User: The target is a helix-turn-helix domain protein: MKGEDKLSFPENLARLQTERGETNYRLAKEIDVSQTSIKNWKESVCRPHPRQVKKLAKHYGVTVDVLLKSSDGQ
My starting design is an antibody Fv: VH: QVQLQQWGAGLLKPSETLSLTCGVYGESFGYYLYSWVRQPPGKRLEWIGEIDHDGRTYYHPSLKSRVTISLDMSKNQFSLNLTSVTAADTAVYFCAREDLEEDPRLDPWGQGTLVTVSS VL: DIQMTQSPSFVSASVGDRVTITCRASQGISDDLAWYQQKPGKAPKLVIYAADKLQSGVPSRFSGSGSGTEFTLTISSLQPEDFATYYCQHSKDSVSFGQGTKLEIK

Computed backbone of the complex, before any changes:
């Protein structure tokens, strides 16, 4: 699969996590998921459930739209 | 403001397919989950499944083989099909919505449709 | 999957009484819990969300509390229109409801 639009969520998650300086361990603990889930989401192995996207949005203080849209749609 | 209204046939014979539709009035589709929940007479609420804004579906494991939830964005409607019904599928069926930009909750709900499967 | 267990299953109380209903989650769910009121023949109506936030249009005699695994819904002065069944609800990958608490007015 190619195209930045298809991979916007994993890149947005990685960016927000890096801006916070937080580990997969810390993030997983904060949103009540496994570290493996965080890794798999960033590597596009699977997509999170929409309610998990909601938890991420709340954690970072952003809208769901910010997480799901491409960088040029921010 | 947003209202859910539902319709579909309420009396079925065993082996038929249950088919219900829920219309969304007052807003377009957006970052929402659209859910179906049922309640057998005198029993608890039972979540059937949901569909998100991208058309991805999530089903209760016990029903996954028989259930299909669909979107029709041109009509602002989502639907439930449950195949091979039996008397155990007799229940009141509700549609409901969850806003993914808000704290988790199902609001609003449709008015409910009693579906009776004859024996 | 997270199991939601309510207690008691049934409450009989008088108008004016304080009524408390509890909901326990099989594992920690932070404050991600909602309470619904359902009257016979009607759809559930949201009362409380995020454990303690009152839904718009719901009387202030309703309140919620709790975090983690144990949550309560309290009606501070029971009114005749509060006769209903109450459900707690949590959602994650799926939606889970408690078995319900039927509140009967004496």
């Amino acid at each position: 699969m190619k195209g930045e639009d298809k991979l916007s969520f994993p890149e947005n998650l990685a960016r927000l996590q890096t801006e916070r300086g937080e580990t997969n361990y810390r993030l997983a603990k904060e949103i009540d998921v496994s570290q493996t889930s965080i890794k798999n989401w960033k590597e596009s192995v699977c997509r999170p459930h929409p309610r998990q996207v909601k938890k991420l949005a709340k954690h970072y203080g952003v809208t769901v739209d910010v997480l799901l849209k491409s960088s040029d749609g921010q | 403001q947003v209202q859910l209204q539902q319709w579909g046939a309420g009396l079925l014979k065993p082996s038929e397919t249950l088919s219900l539709t829920c219309g969304v009035y007052g807003e377009s589709f957006g970052y929402y989950l659209y859910s179906w929940v049922r309640q057998p007479p005198g029993k608890r609420l039972e979540w059937i499944g949901e569909i998100d804004h991208d058309g991805r579906t999530y089903y209760h494991p016990s029903l996954k083989s028989r259930v299909t939830i669909s979107l029709d964005m041109s009509k602002n409607q989502f639907s439930l099909n449950l195949t091979s019904v039996t008397a155990a599928d007799t229940a009141v069926y509700f549609c409901a919505r969850e806003d993914l930009e808000e704290d988790p909750r199902l609001d609003p709900w449709g008015q409910g449709t009693l579906v009776t499967v004859s024996s | 999957d997270i199991q939601m267990t309510q207690s008691p299953s049934f409450v009989s109380a008088s108008v004016g009484d304080r009524v408390t209903i509890t909901c326990r989650a099989s594992q920690g769910i932070s404050d991600d819990l909602a309470w619904y009121q359902q009257k016979p023949g009607k759809a559930p109506k949201l009362v409380i969300y995020a454990a303690d936030k009152l839904q718009s249009g719901v009387p202030s005699r309703f309140s919620g509390s709790g975090s983690g695994t144990e949550f309560t819904l309290t009606i501070s002065s029971l009114q005749p229109e509060d006769f209903a069944t109450y459900y707690c609800q949590h959602s994650k990958d799926s939606v889970s409801f408690g078995q319900g608490t039927k509140l009967e007015i004496k």
How does it sit?

Model: Structures and outcomes here are computed, so they may be mistaken. Numbering is sequential along each chain; H: and L: mark the heavy and light chains, and unprefixed residues are the target's.

The Fv meets a positively charged surface with acidic side chains. H:Asp54 pairs with Arg47, H:Glu50 with Arg51, H:Glu98 with Arg51 and Lys54, L:Asp32 with Lys55, and H:Asp103 with Lys58. H:Leu33, H:Tyr58 and H:Leu100 surround Pro50, while H:Tyr31 and H:Glu101 rest against Val64.

User: What does a round with methionine in place of H:Asp54 and tryptophan in place of H:Glu98 do?

Model: It is predicted to destabilize the complex severely, and no reliable pose emerges. Losing the salt bridges to Arg47, Arg51 and Lys54 is a likely cause, though neither substitution is isolated.

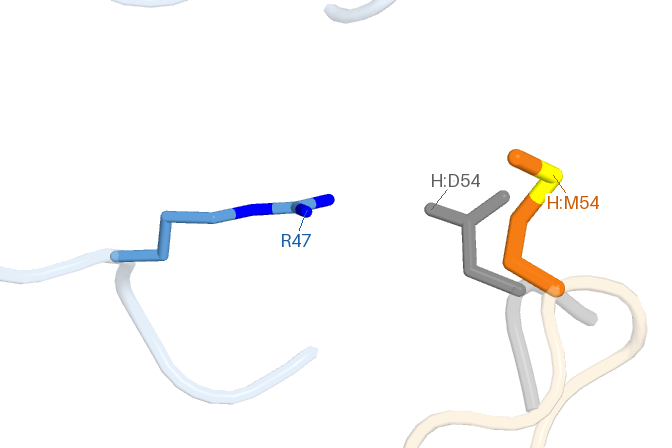
Methionine in place of H:Asp54 near Arg47, overlaid on the parent pose, with the old side chain gray, the new orange and target residues blue. These views use one predicted model apiece and draw its polar contacts as dashes; only those that persist from model to model count as bonds in the text.

User: And tryptophan in place of H:Leu33, with asparagine in place of H:Asp54?

Model: This comes out far behind in the prediction, without a trustworthy pose. Tryptophan may crowd Pro50 and Arg51, where leucine fits, and asparagine lacks the charge to pair with Arg47.

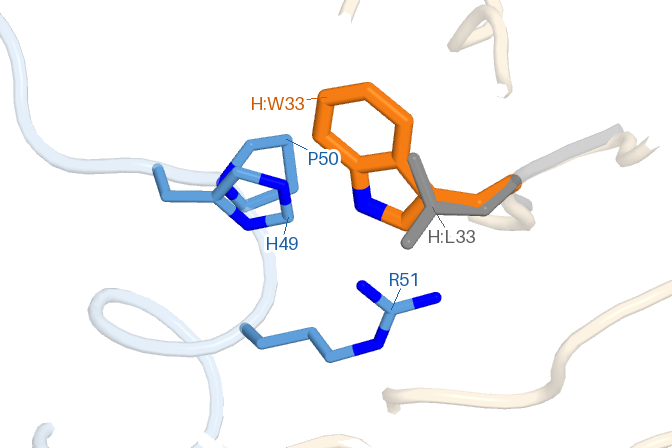
Tryptophan in place of H:Leu33 beside His49, Pro50 and Arg51, overlaid on the parent pose.

User: What about tyrosine in place of H:Glu50, in CDR-H2?

Model: Expect a much weaker binder. The model cannot place it confidently. Glutamate hydrogen-bonds to His49 and forms a salt bridge with Arg51, a double role that a bulky, neutral ring probably cannot fill.

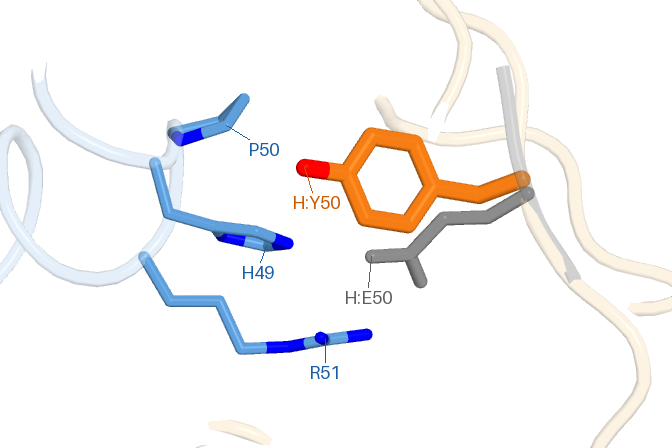
Tyrosine in place of H:Glu50 near His49, Pro50 and Arg51, overlaid on the parent pose.

User: Glycine in place of H:Arg56?

Model: The prediction is essentially unchanged, so the parent sequence stays. Arginine lies against Arg47, positive beside positive, while glycine hardly reaches it. Relief from repulsion may offset the lost packing.

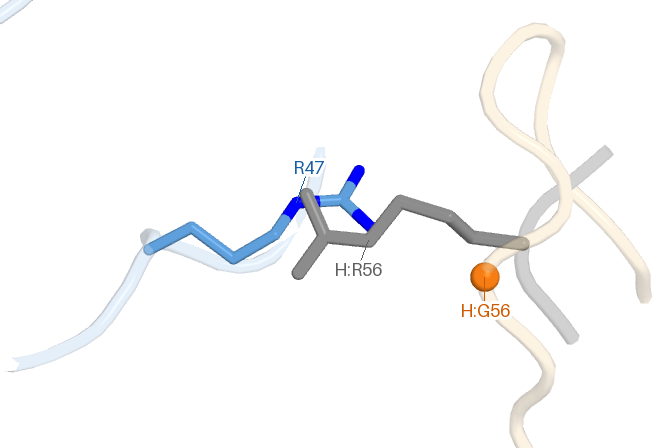
Glycine in place of H:Arg56, with Arg47.

User: In CDR-H1, lysine in place of H:Tyr31 and glutamine in place of H:Leu33?

Model: Binding becomes far less likely, by the model, and the pose is uncertain. Tyrosine covers Val64, Asp65 and Leu68, and leucine meets Pro50 and Arg51. Polar replacements presumably suit these largely nonpolar contacts poorly.

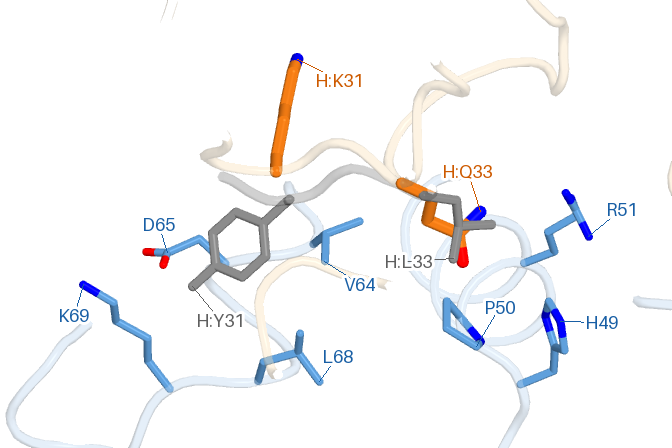
Lysine in place of H:Tyr31 and glutamine in place of H:Leu33 near Pro50, Arg51, Val64 and Leu68, overlaid on the parent pose.

User: Threonine in place of H:Pro104, in CDR-H3?

Model: This is predicted to stabilize the complex greatly, and becomes the parent sequence. Proline only rests against Lys54, whereas threonine makes a backbone hydrogen bond to it. H:Leu100 now packs against Lys54 too, and H:Asp103 against Lys58, although light-chain hydrogen bonds to His49 and Arg51 drop out. Releasing proline's backbone constraint may let the loop settle around Lys54.

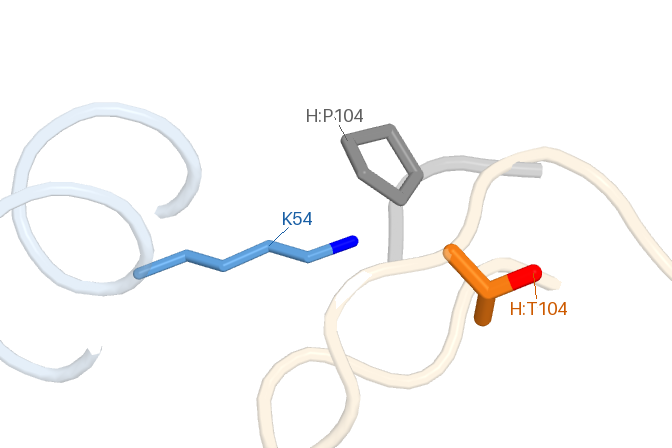
Threonine in place of H:Pro104, with Lys54.

User: In CDR-L3, aspartate in place of L:Lys92 and threonine in place of L:Asp93?

Model: The pair outperforms in silico and joins the parent sequence. Position 92 trades its bonds with the target's Asp32 for a salt bridge to Lys55, keeping its backbone bond to Arg51. Threonine still lies against His49 and adds a backbone hydrogen bond to it. H:Thr104 also gains a hydrogen bond to Lys54, while a few other CDR-H3 contacts fade. Either substitution could be responsible.

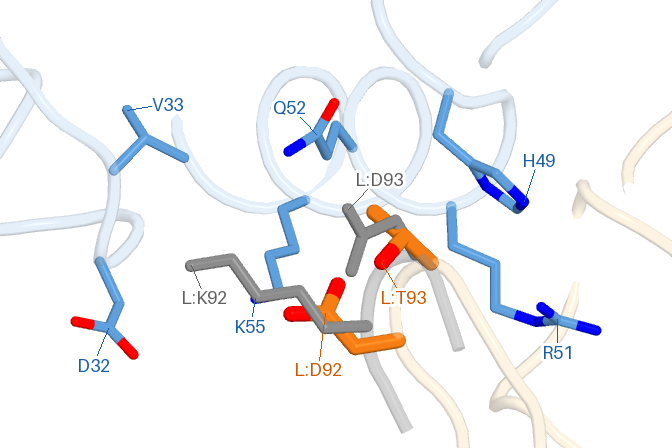
Aspartate in place of L:Lys92 and threonine in place of L:Asp93, with the target's Asp32, His49, Arg51 and Lys55.

User: Serine in place of H:Tyr31, plus histidine in place of H:Asp52?

Model: That is expected to be a weaker binder. Histidine keeps aspartate's contact with Pro50, but serine makes no lasting contact. Uncovering Val64 and Leu68 and losing the hydrogen bond to Asp65 seems the likelier cost.

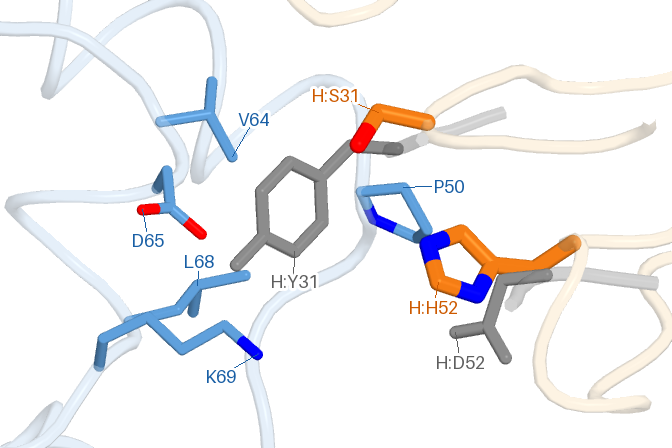
Serine in place of H:Tyr31 and histidine in place of H:Asp52, with Pro50, Val64, Asp65 and Leu68.

User: Proline in place of H:Glu101, and arginine in place of L:Ser94?

Model: The variant underperforms badly in silico. Glutamate packs against Thr63 and Val64 and hydrogen-bonds to the backbone of Val64 and Asp65; proline does none of this. Arginine, like serine, only grazes Arg51, so suspicion falls mainly on proline.

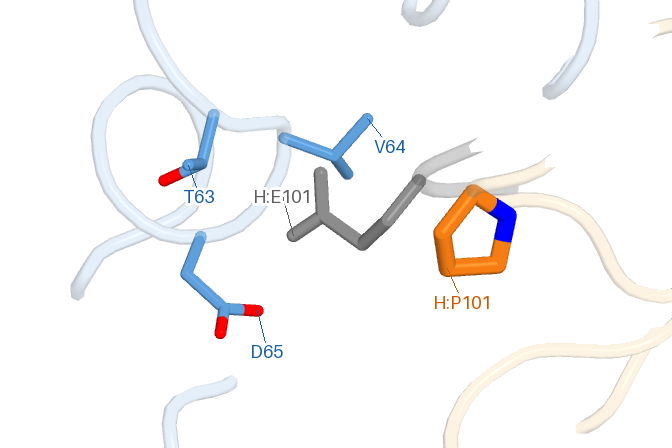
Proline in place of H:Glu101, with Thr63, Val64 and Asp65.

User: Serine in place of H:Leu100?

Model: The model makes this much less likely to bind. Leucine packs against both Pro50 and Lys54, which small, polar serine scarcely reaches. H:Glu101 also loses its hydrogen bonds, suggesting that leucine helps position its neighbor.

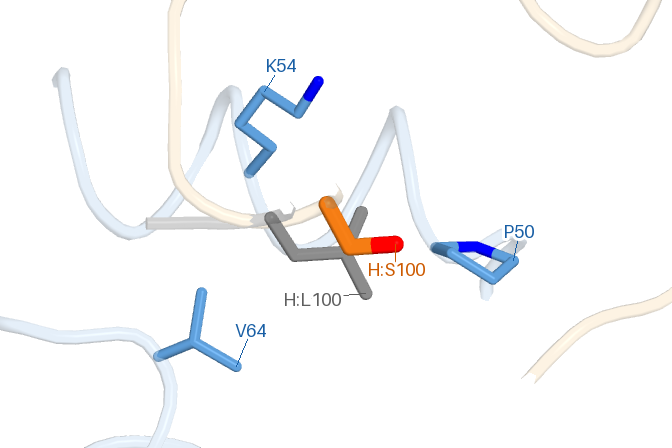
Serine in place of H:Leu100, with Pro50, Lys54 and Val64.

User: Glutamate in place of L:Asp31, in CDR-L1?

Model: It comes out level in the prediction and is not kept. Aspartate only brushes Lys58, and the longer glutamate finds no steady partner, so little seems to be at stake.

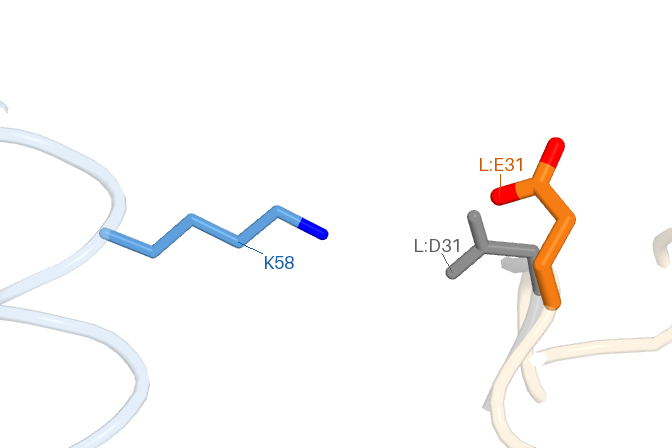
Glutamate in place of L:Asp31, with Lys58.

User: How about a round with aspartate in place of H:Arg56 and glycine in place of L:Thr93?

Model: Together they are predicted to destabilize the complex. Aspartate turns the repulsion with Arg47 into a salt bridge, but glycine keeps only the backbone bond to His49. Threonine's packing may be worth more than the new charge pair.

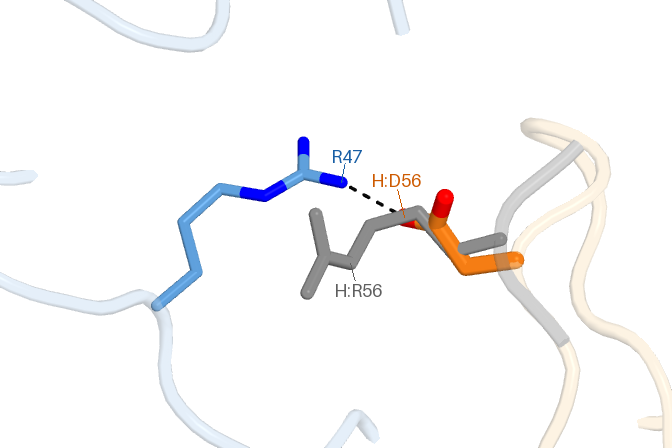
Aspartate in place of H:Arg56, with Arg47.

User: Glycine in place of L:Ser91?

Model: It performs about equally in silico, leaving the parent sequence as it is. Serine's packing against Arg51 mostly disappears, so that contact appears dispensable.

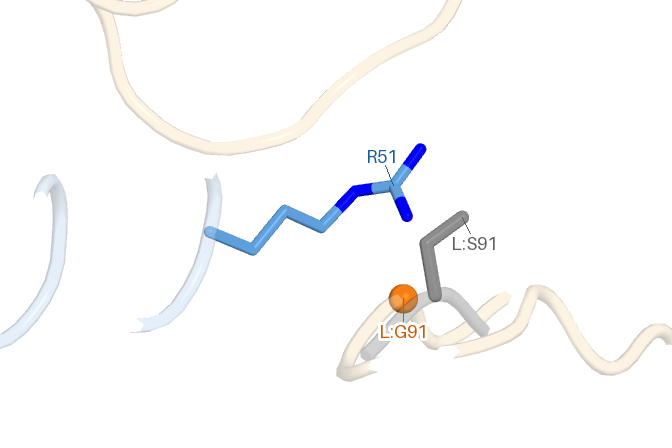
Glycine in place of L:Ser91, with Arg51.

User: Glutamate in place of H:Arg56, with glutamine in place of H:Tyr58?

Model: The prediction puts this far behind. Glutamate forms a salt bridge with Arg47, but H:Asp54 loses its own, so the bridge merely changes hands. Glutamine keeps tyrosine's contact with His49 but gives up Pro50, plausibly a costly loss.

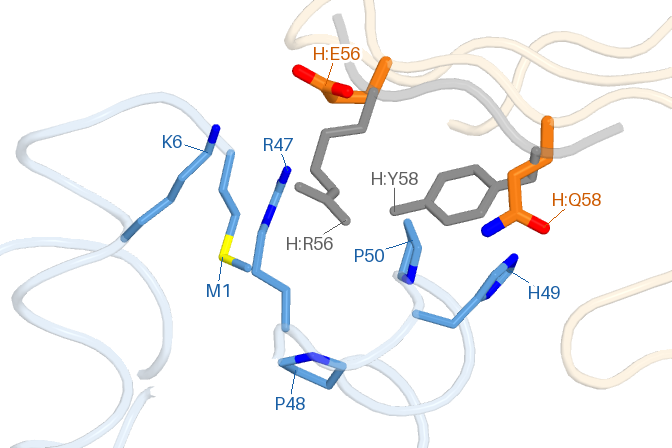
Glutamate in place of H:Arg56 and glutamine in place of H:Tyr58, with Arg47, His49 and Pro50.

User: Asparagine in place of H:Tyr31, and tyrosine in place of H:Arg56?

Model: A weaker binder is expected. Asparagine gives up Leu68 and only skims Val64 and Asp65. The new tyrosine lies against Arg47 without arginine's repulsion, but H:Asp54's salt bridge goes. Both losses could contribute.

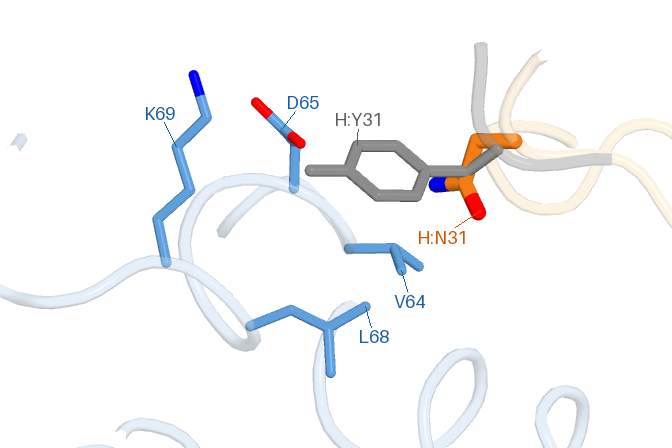
Asparagine in place of H:Tyr31, with Val64, Asp65, Leu68 and Lys69.

User: Phenylalanine in place of H:Tyr31, and serine in place of H:Asp52?

Model: By the model, binding is about as likely as before, and the parent sequence stands. Phenylalanine covers Val64, Asp65 and Leu68 without the hydrogen bond, suggesting that the ring matters more than the hydroxyl. Serine largely lets go of Pro50, at no evident cost.

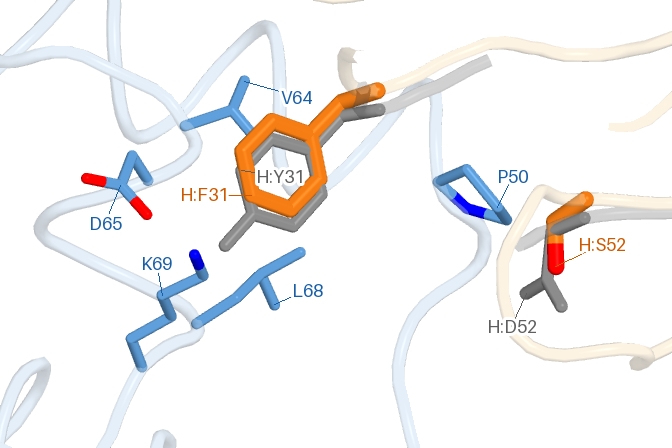
Phenylalanine in place of H:Tyr31 and serine in place of H:Asp52, with Pro50, Val64, Asp65 and Leu68.

User: Phenylalanine in place of H:Leu33?

Model: This is predicted to destabilize the complex sharply. The ring keeps Pro50 and Arg51 and adds His49, but H:Glu50 loses its hydrogen bond to His49 and H:Tyr31 loses contact with Asp65. The extra bulk probably displaces its neighbors.

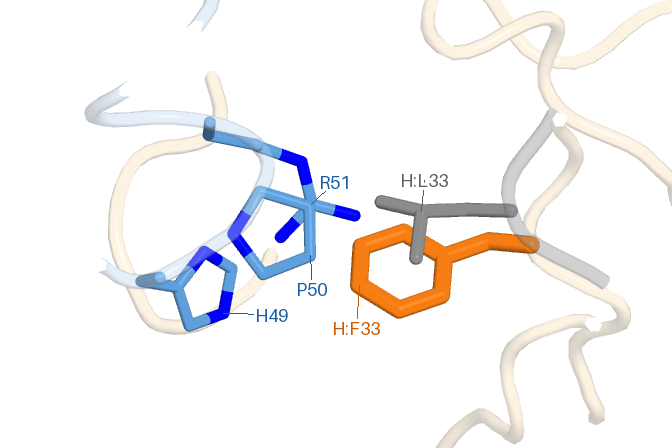
Phenylalanine in place of H:Leu33, with His49, Pro50 and Arg51.

User: Phenylalanine in place of H:Tyr58, and tyrosine in place of H:Asp103?

Model: They come out even in the prediction and are not adopted. Phenylalanine preserves the packing against His49 and Pro50, so the hydroxyl looks unnecessary. Position 103 is at the fringe, with either residue only grazing Lys54.

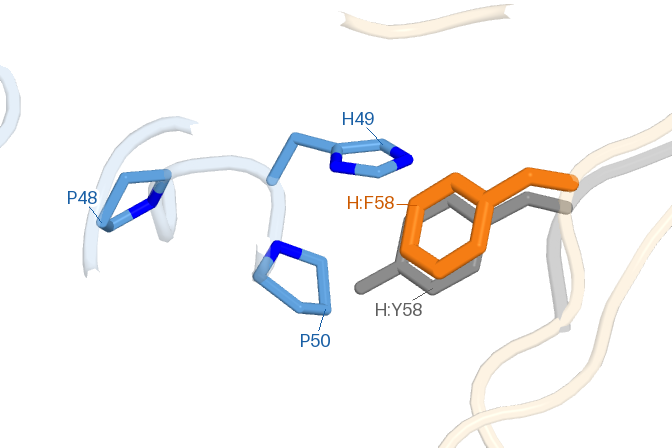
Phenylalanine in place of H:Tyr58, with Pro48, His49 and Pro50.

User: Which design is best overall, and what does this target want?

Model: The best carries H:Thr104, L:Asp92 and L:Thr93. It comes out far ahead of the start in the prediction, with a moderately confident interface: VH: QVQLQQWGAGLLKPSETLSLTCGVYGESFGYYLYSWVRQPPGKRLEWIGEIDHDGRTYYHPSLKSRVTISLDMSKNQFSLNLTSVTAADTAVYFCAREDLEEDTRLDPWGQGTLVTVSS VL: DIQMTQSPSFVSASVGDRVTITCRASQGISDDLAWYQQKPGKAPKLVIYAADKLQSGVPSRFSGSGSGTEFTLTISSLQPEDFATYYCQHSDTSVSFGQGTKLEIK

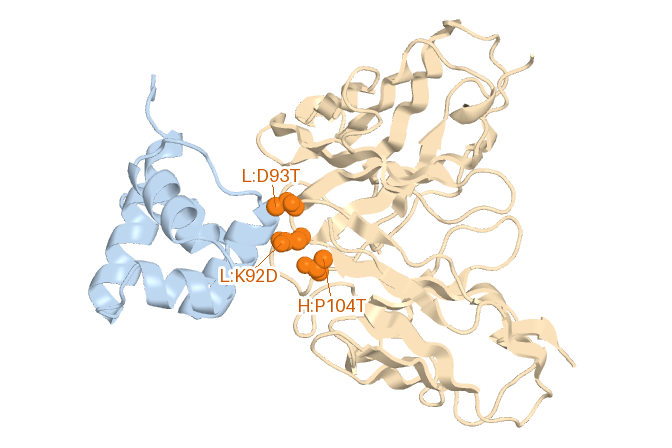
The final complex, target pale blue and binder pale orange, with side chains that differ from the start as orange spheres.

The predictions favor acidic partners for the target's positive charges, set around snug nonpolar packing. The clearest single-substitution evidence supports H:Glu50 at His49 and Arg51, H:Leu33 and H:Leu100 around Pro50, and threonine over proline at H:104, beside Lys54.

Paired substitutions suggest, less firmly, keeping aromatic rings at H:31 and H:58, H:Asp54 facing Arg47, H:Glu98 between Arg51 and Lys54, and H:Glu101 against the backbone of Val64 and Asp65. L:Asp92 and L:Thr93 are favored together, meeting Lys55 and His49.

The model disfavors bulky rings at H:33 and H:50, and serine at H:100. Variants with polar side chains replacing the aromatics, or with proline at H:101, also fall behind. An extra acid at H:56 brings no predicted gain in the pairs tried, so a new salt bridge is probably not worth sacrificing packing for.